Side-chain replacements in a minibinder against a mycobacterial Rieske domain protein

The target is a Rieske domain-containing protein from an unclassified Mycobacterium.

Target sequence: MTAADAGRWQAVLGDATALPAEGQSCVYEADGRRIAVFNVGGELHAIDDTCTHRPASLSEDGELDDGVLVCGWHGSMFELATGKNVGPPACDALRTYDLEIDDSVLAVERG

Starting minibinder: LNYYNMTREEFEKLVEEVKAERIMKYEPPIYKKKLSDGRTVYLKLEDGKLYAWLRDGGDYEGLTFEEMKELVLKNQ

Folding the sequences together gives this model.
Amino acid sequence: MTAADAGRWQAVLGDATALPAEGQSCVYEADGRRIAVFNVGGELHAIDDTCTHRPASLSEDGELDDGVLVCGWHGSMFELATGKNVGPPACDALRTYDLEIDDSVLAVERG
Amino acid sequence: LNYYNMTREEFEKLVEEVKAERIMKYEPPIYKKKLSDGRTVYLKLEDGKLYAWLRDGGDYEGLTFEEMKELVLKNQ
């Protein structure tokens, strides 16, 4: 652990066997946050599940198009890999997380 | 954001004319038009208002109706 990692939000999401298979997503509630994990092409992406515009679930009410996650309520758009907002009406990025996978899954907020 | 007042019927004609591809299966209807230079124009109709924006990598900028038409014409 480096000094740069001090104070970063982190939480155990659950057992590693519960991670989504390719083409699927799962939502976890951990330490006051809803975190969606998407498996795209065998790569896991962890982001806030709640749209930054309104409290829509991005995994349940959204659609993924060429790496862009589109919220189903008003069409806010986010890059899955970075959390960056790439379409209105939202104007804030999603938090993203690194996953440390062992017997369990640790989510660490990406800086 | 800039918007242009537009009926659903007018929007459907626009997206057909510019050959945009629908990317939101449900509402609001959102379409994309990939430009020859690799950038993408997005079109959304919400509450009678057309919103258009240009995505360039990890950023985007809103377009006026005229800016959108000009960009799309360059990809004809």

All structures and changes in binding described here come from computation, not measurement.

When you put W53E into the starting binder, your initial template, predicted affinity falls. In the binder's third strand, Trp53 lies against the target's Met77, Gly87 and Pro88 and hydrogen bonds to the Val86 backbone. Glutamate keeps only contact with Val86 and Gly87, and the binder's Arg55 loses its salt bridge to target Glu79. A smaller, charged side chain probably covers this nonpolar patch poorly.

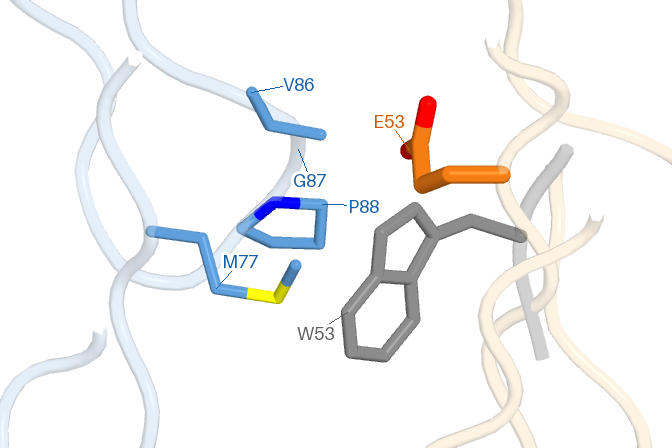
W53E near target Met77, Val86, Gly87 and Pro88, with the old side chain gray, the new one orange and target residues blue. Only one of the repeated predictions is pictured each time, with dashes for its possible hydrogen bonds; the text follows the consensus of the predictions, so the two can differ.

The candidate E21K is predicted to be a neutral change. Neither glutamate nor lysine at this binder loop position makes steady contact with the target, which may explain why reversing the charge matters so little.

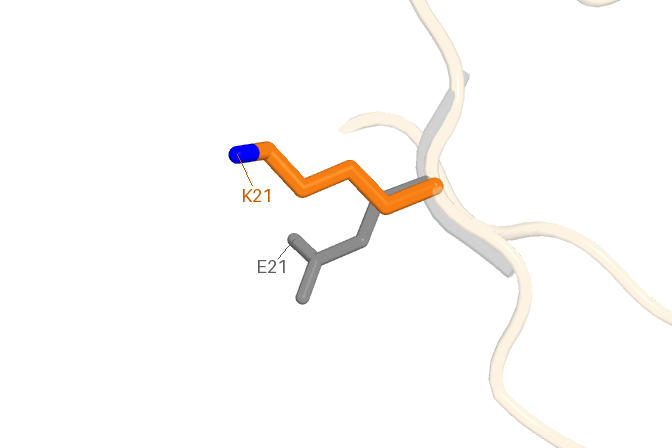
E21K, with no target residue close enough to draw.

It would seem that W53N leaves predicted affinity far lower. The binder can no longer be placed on the target with confidence, so its contacts cannot be read. Like glutamate, asparagine lacks the broad ring that appears to anchor this strand.

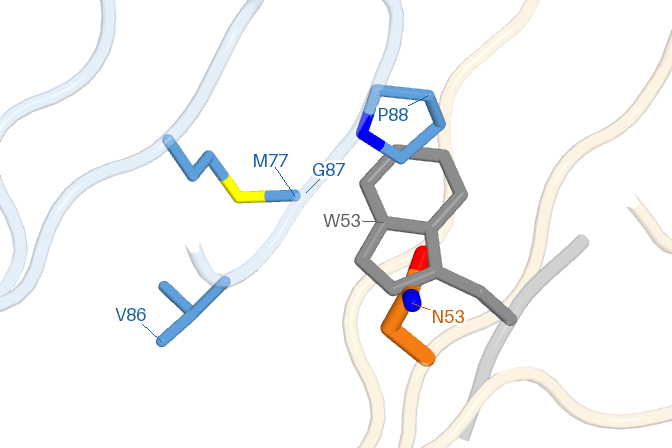
W53N near target Met77, Val86, Gly87 and Pro88.

For E27D, the computed effect on binding is essentially nil. The binder's loop residue Glu27 only grazes target Gly72 and Trp73, and the shorter aspartate makes no steady contact. There was apparently little to lose.

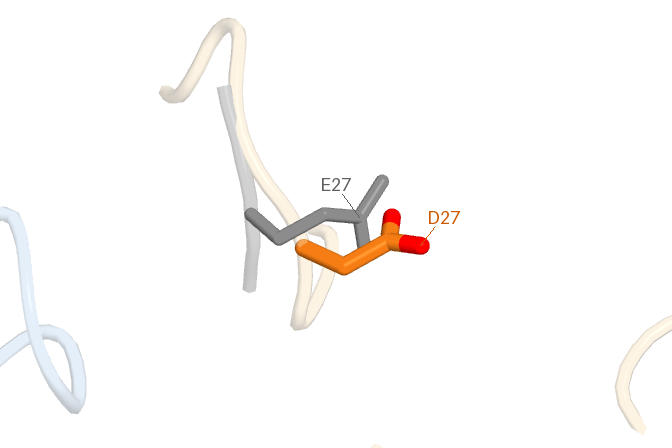
E27D, with no target residue in drawing range.

The replacement M24N is classed as enhancing predicted affinity, and this candidate becomes the template. In the same binder loop, Met24 rests against target Glu63, Val70 and Gly72, whereas asparagine merely brushes Glu63. The contacts do not explain the gain, though a small, neutral polar group may sit more comfortably beside that acid.

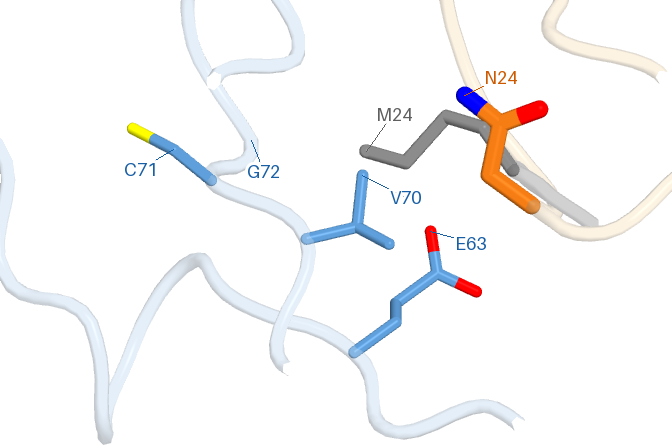
M24N near target Glu63, Val70, Cys71 and Gly72.

Introduce I23Y, and modelled affinity drops sharply. The binder's loop residue Ile23 touches target Asp65, and tyrosine extends that contact to Val70 and Met77. Touching more of the target is no guarantee of improvement, and the ring may be too bulky here.

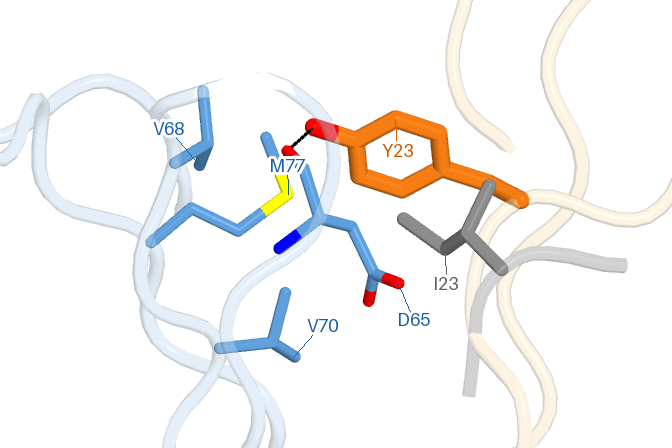
I23Y near target Asp65, Val68, Val70 and Met77.

P28Y is probably neutral for binding, according to the prediction. Both side chains lie against target His74 from this binder loop. The binder's Tyr26 gains contact with target Gly72 while its Lys44 loses a hydrogen bond to the target's Pro88 backbone, changes that may offset each other.

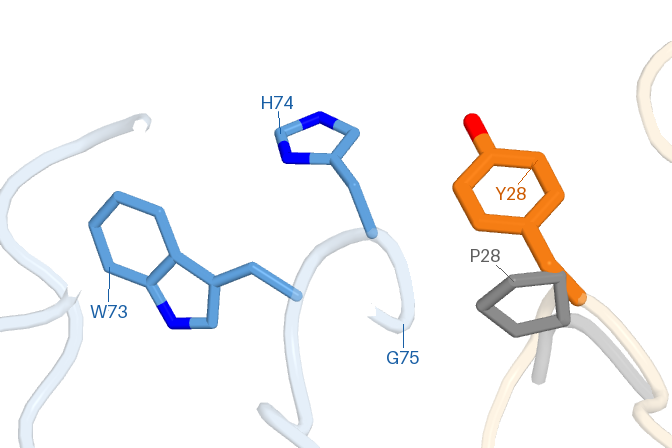
P28Y near target Trp73, His74 and Gly75.

The pair Y26D/Y60N appears to leave computed affinity lower. In the binder loop, Tyr26 rested on target Glu63, and aspartate now sets a like charge beside it. In the binder's fourth strand, Tyr60 covered target Asn85 through Pro88, but asparagine makes no steady contact. The binder's Arg55 also trades target Glu79 for Asp66. Either replacement could be responsible.

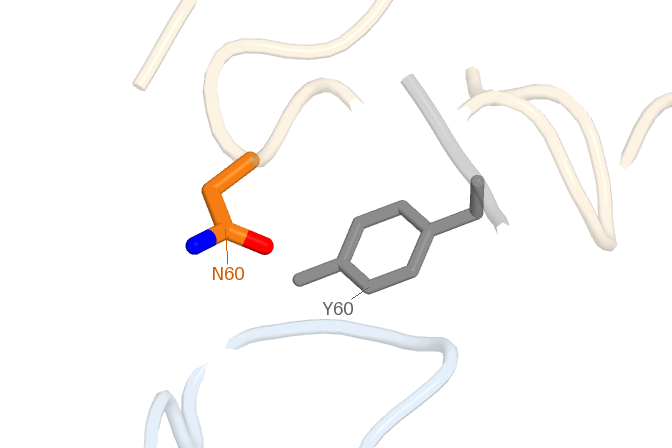
Y60N with the old binder overlaid on the new pose and no target residue near enough to draw.

The predicted effect of K25T on binding is favorable, and it joins Asn24 in the template. The binder's Lys25 already touches target Glu63 and hydrogen bonds to it through the backbone. Threonine keeps these contacts and adds a side-chain hydrogen bond. Its short hydroxyl-bearing side chain plausibly meets this acid better than a long, flexible lysine does.

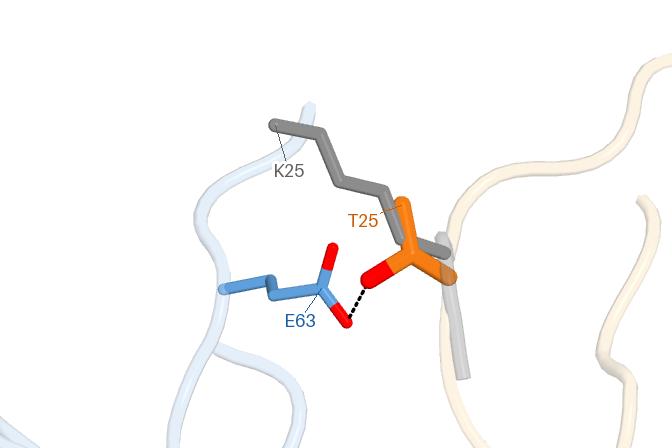
K25T beside target Glu63.

Y60E falls among the replacements predicted to reduce affinity. In this template, the binder's Tyr60 hydrogen bonds to target Asn85 as well as covering the stretch through Pro88. Glutamate gives up all of this, and new links from binder Arg55 to target Asp66 apparently cannot compensate.

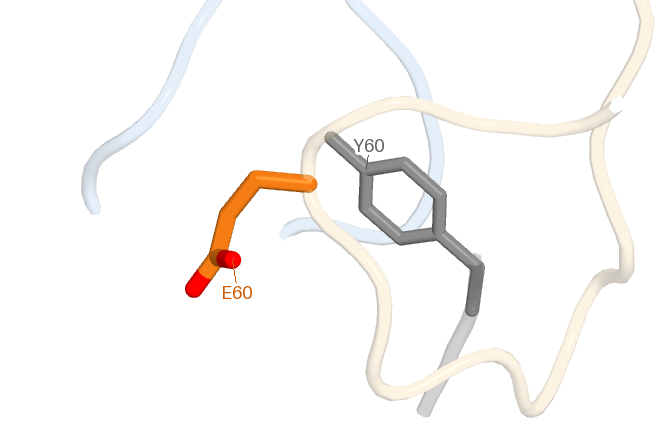
Y60E with the old binder overlaid on the new pose and no target residue close enough to show.

When you make Y42L/Y60N, predicted affinity falls steeply. In the binder's second strand, Tyr42 lies against target Met77, and leucine keeps that contact while adding Val86. Asn60 again makes no steady contact with the target. Losing the ring at position 60 is a plausible cause, but the leucine may contribute.

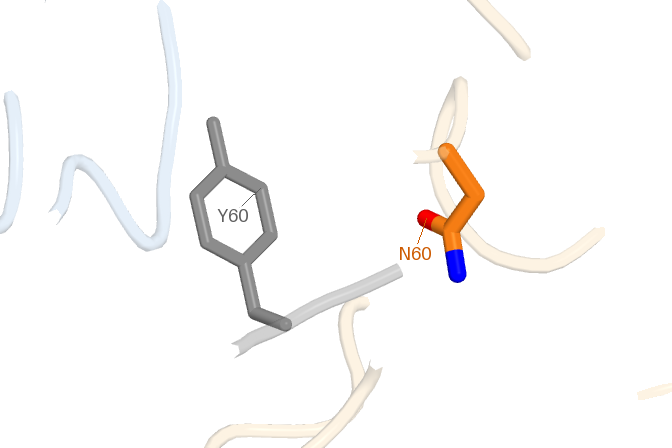
Y60N with the old binder overlaid on the new pose and no target residue within drawing range.

N24E/Y42I is predicted to give a much worse binder, with no dependable placement on the target. Glutamate puts negative charge where the binder's Asn24 skimmed target Glu63 and Val70, and isoleucine removes the binder ring that met target Met77. Both are reasonable suspects, and their effects cannot be separated.

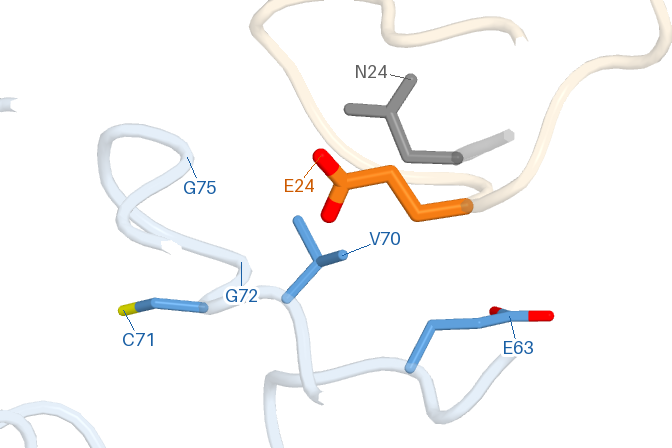
N24E near target Glu63, Val70, Cys71, Gly72 and Gly75.

It seems that N24D/Y60W leaves modelled affinity much lower. The binder's Asp24 grazes target Glu63 and Val70 as asparagine did, but now brings one acid toward another. Binder Trp60 touches target Val68 and Val86, abandoning Asn85, Gly87 and Pro88, and binder Arg55 loses its salt bridge to target Glu79. Repulsion, the altered fit or both could be at work.

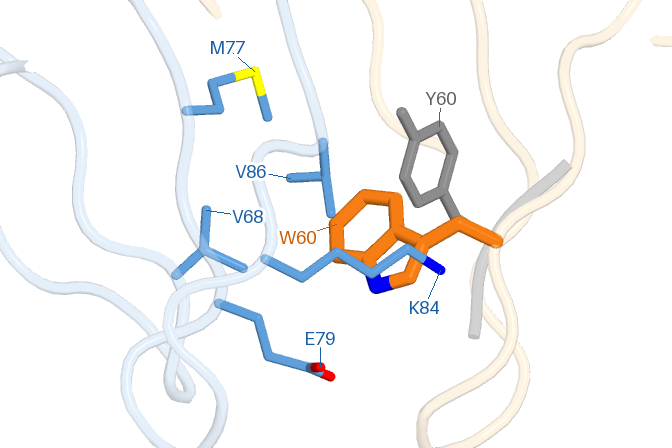
Y60W near target Val68, Met77, Glu79, Lys84 and Val86, with the old binder overlaid on the new pose.

For E21K/Y26K, the computed effect on binding is favorable, and both replacements enter the template. Binder Lys21 makes no steady contact, but removes a negative charge that in the preceding template sat near target Asp65. Where Tyr26 simply rested on target Glu63, Lys26 forms a salt bridge with Asp61, hydrogen bonds to that residue's backbone, and bonds to Glu63 through its own backbone. The binder's Gly58 and Asp59 also engage target Lys84. Since E21K alone was neutral earlier, Lys26 is the likelier contributor, although it is never tested alone.

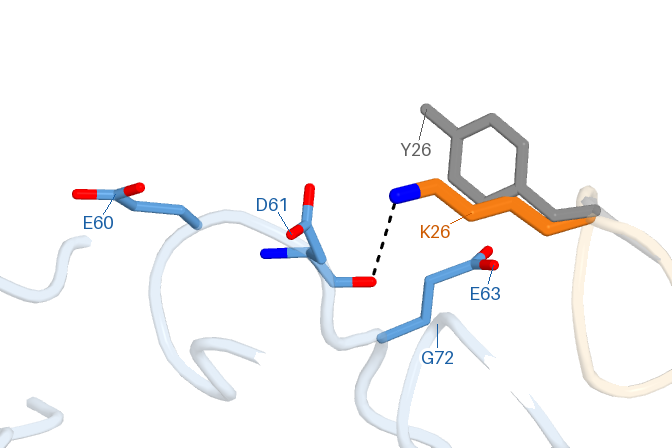
Y26K near target Glu60, Asp61, Glu63 and Gly72.

The candidate P28L/Y60W is classed as lowering predicted affinity. Binder Leu28 still touches target His74, and Trp60 retains most of tyrosine's contacts, including the hydrogen bond to target Asn85. However, the binder's Thr25 loses its hydrogen bonds to target Glu63, and Lys26 loses its bond to the target's Asp61 backbone, suggesting a disturbed loop.

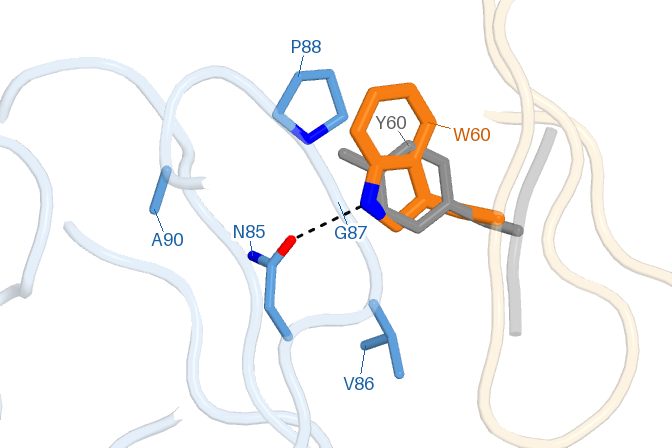
Y60W near target Asn85, Val86, Gly87, Pro88 and Ala90.

Put E27R/Y31L into the template, and expected affinity declines. Binder Arg27 only skims target Gly72 and Trp73, as glutamate did. Neither tyrosine nor leucine at position 31, in the binder's first strand, makes steady contact with the target. The contacts leave this loss unexplained.

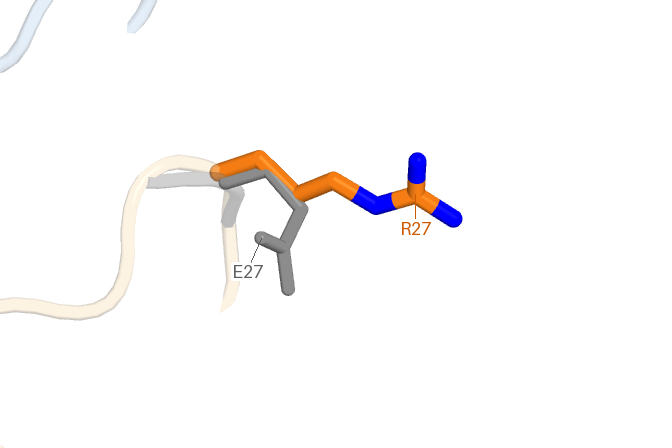
E27R, with no target residue near enough to draw.

P28L on its own is predicted to make a worse binder. Contact with target His74 survives, but binder Thr25 and Lys26 lose the same hydrogen bonds as with P28L/Y60W, so leucine could account for that result too. Proline may help shape the loop for these bonds, though it was dispensable when tyrosine replaced it in an earlier template lacking Thr25 and Lys26.

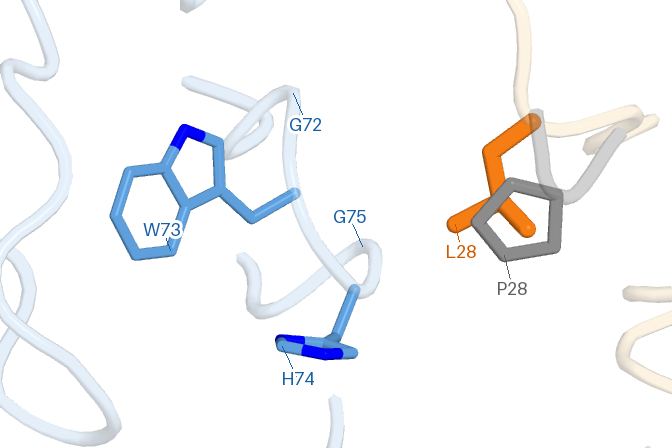
P28L near target Gly72, Trp73, His74 and Gly75.

Y60W alone would seem to leave predicted affinity where it was, and the template keeps tyrosine. The binder's tryptophan shifts to target Val68, Met77 and Val86 and hydrogen bonds to Glu79, while binder Lys26 loses its salt bridge to target Asp61. Gains and losses may balance. This tolerance casts suspicion on Asp24 in N24D/Y60W, although the templates differ.

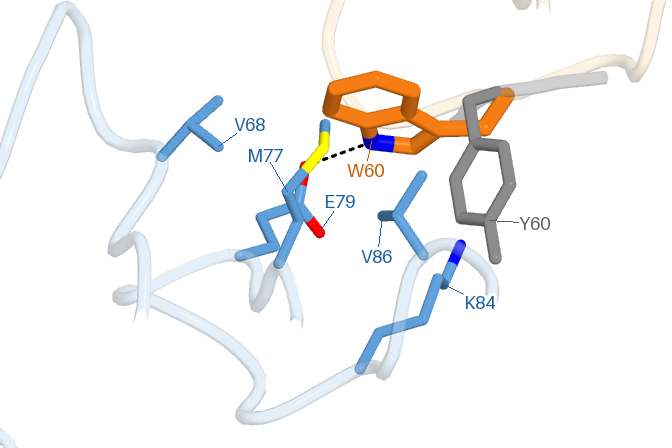
Y60W near target Val68, Met77, Glu79, Lys84 and Val86, with the old binder overlaid on the new pose.

The best design carries E21K/M24N/K25T/Y26K. It is predicted to bind far better than the starting binder, with a confidently modelled interface.

Final sequence: LNYYNMTREEFEKLVEEVKAKRINTKEPPIYKKKLSDGRTVYLKLEDGKLYAWLRDGGDYEGLTFEEMKELVLKNQ

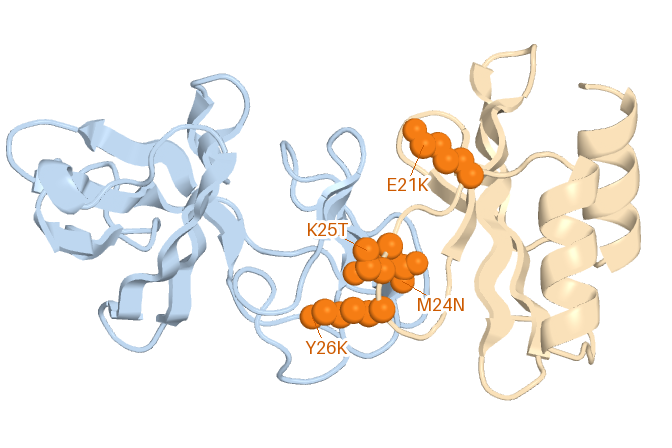
The final complex, with the target pale blue, the binder pale orange and side chains that differ from the start as orange spheres.

The predictions favor large aromatic side chains over the target's Met77 and its Asn85 to Pro88 loop. Keep Trp53 in the binder, along with Tyr60, where tryptophan is tolerated without benefit. Every candidate with a smaller polar or acidic residue at either position fares worse. Binder Tyr42 is also prudent to keep, though it was replaced only in pairs. Around this core, the binder's Lys32 and Arg55 pair with target Asp65 and Glu79, and its Lys44 bonds to the target backbone, but these are untested by replacement.

Facing the target's acidic Asp61, Glu63 and Asp65, the predictions favor a binder loop with neutral, polar Asn24, hydrogen-bonding Thr25 and positive Lys26, the last gained together with Lys21. They argue against tyrosine at binder position 23, leucine at 28 and, on the evidence of paired replacements, acids at 24 or 26.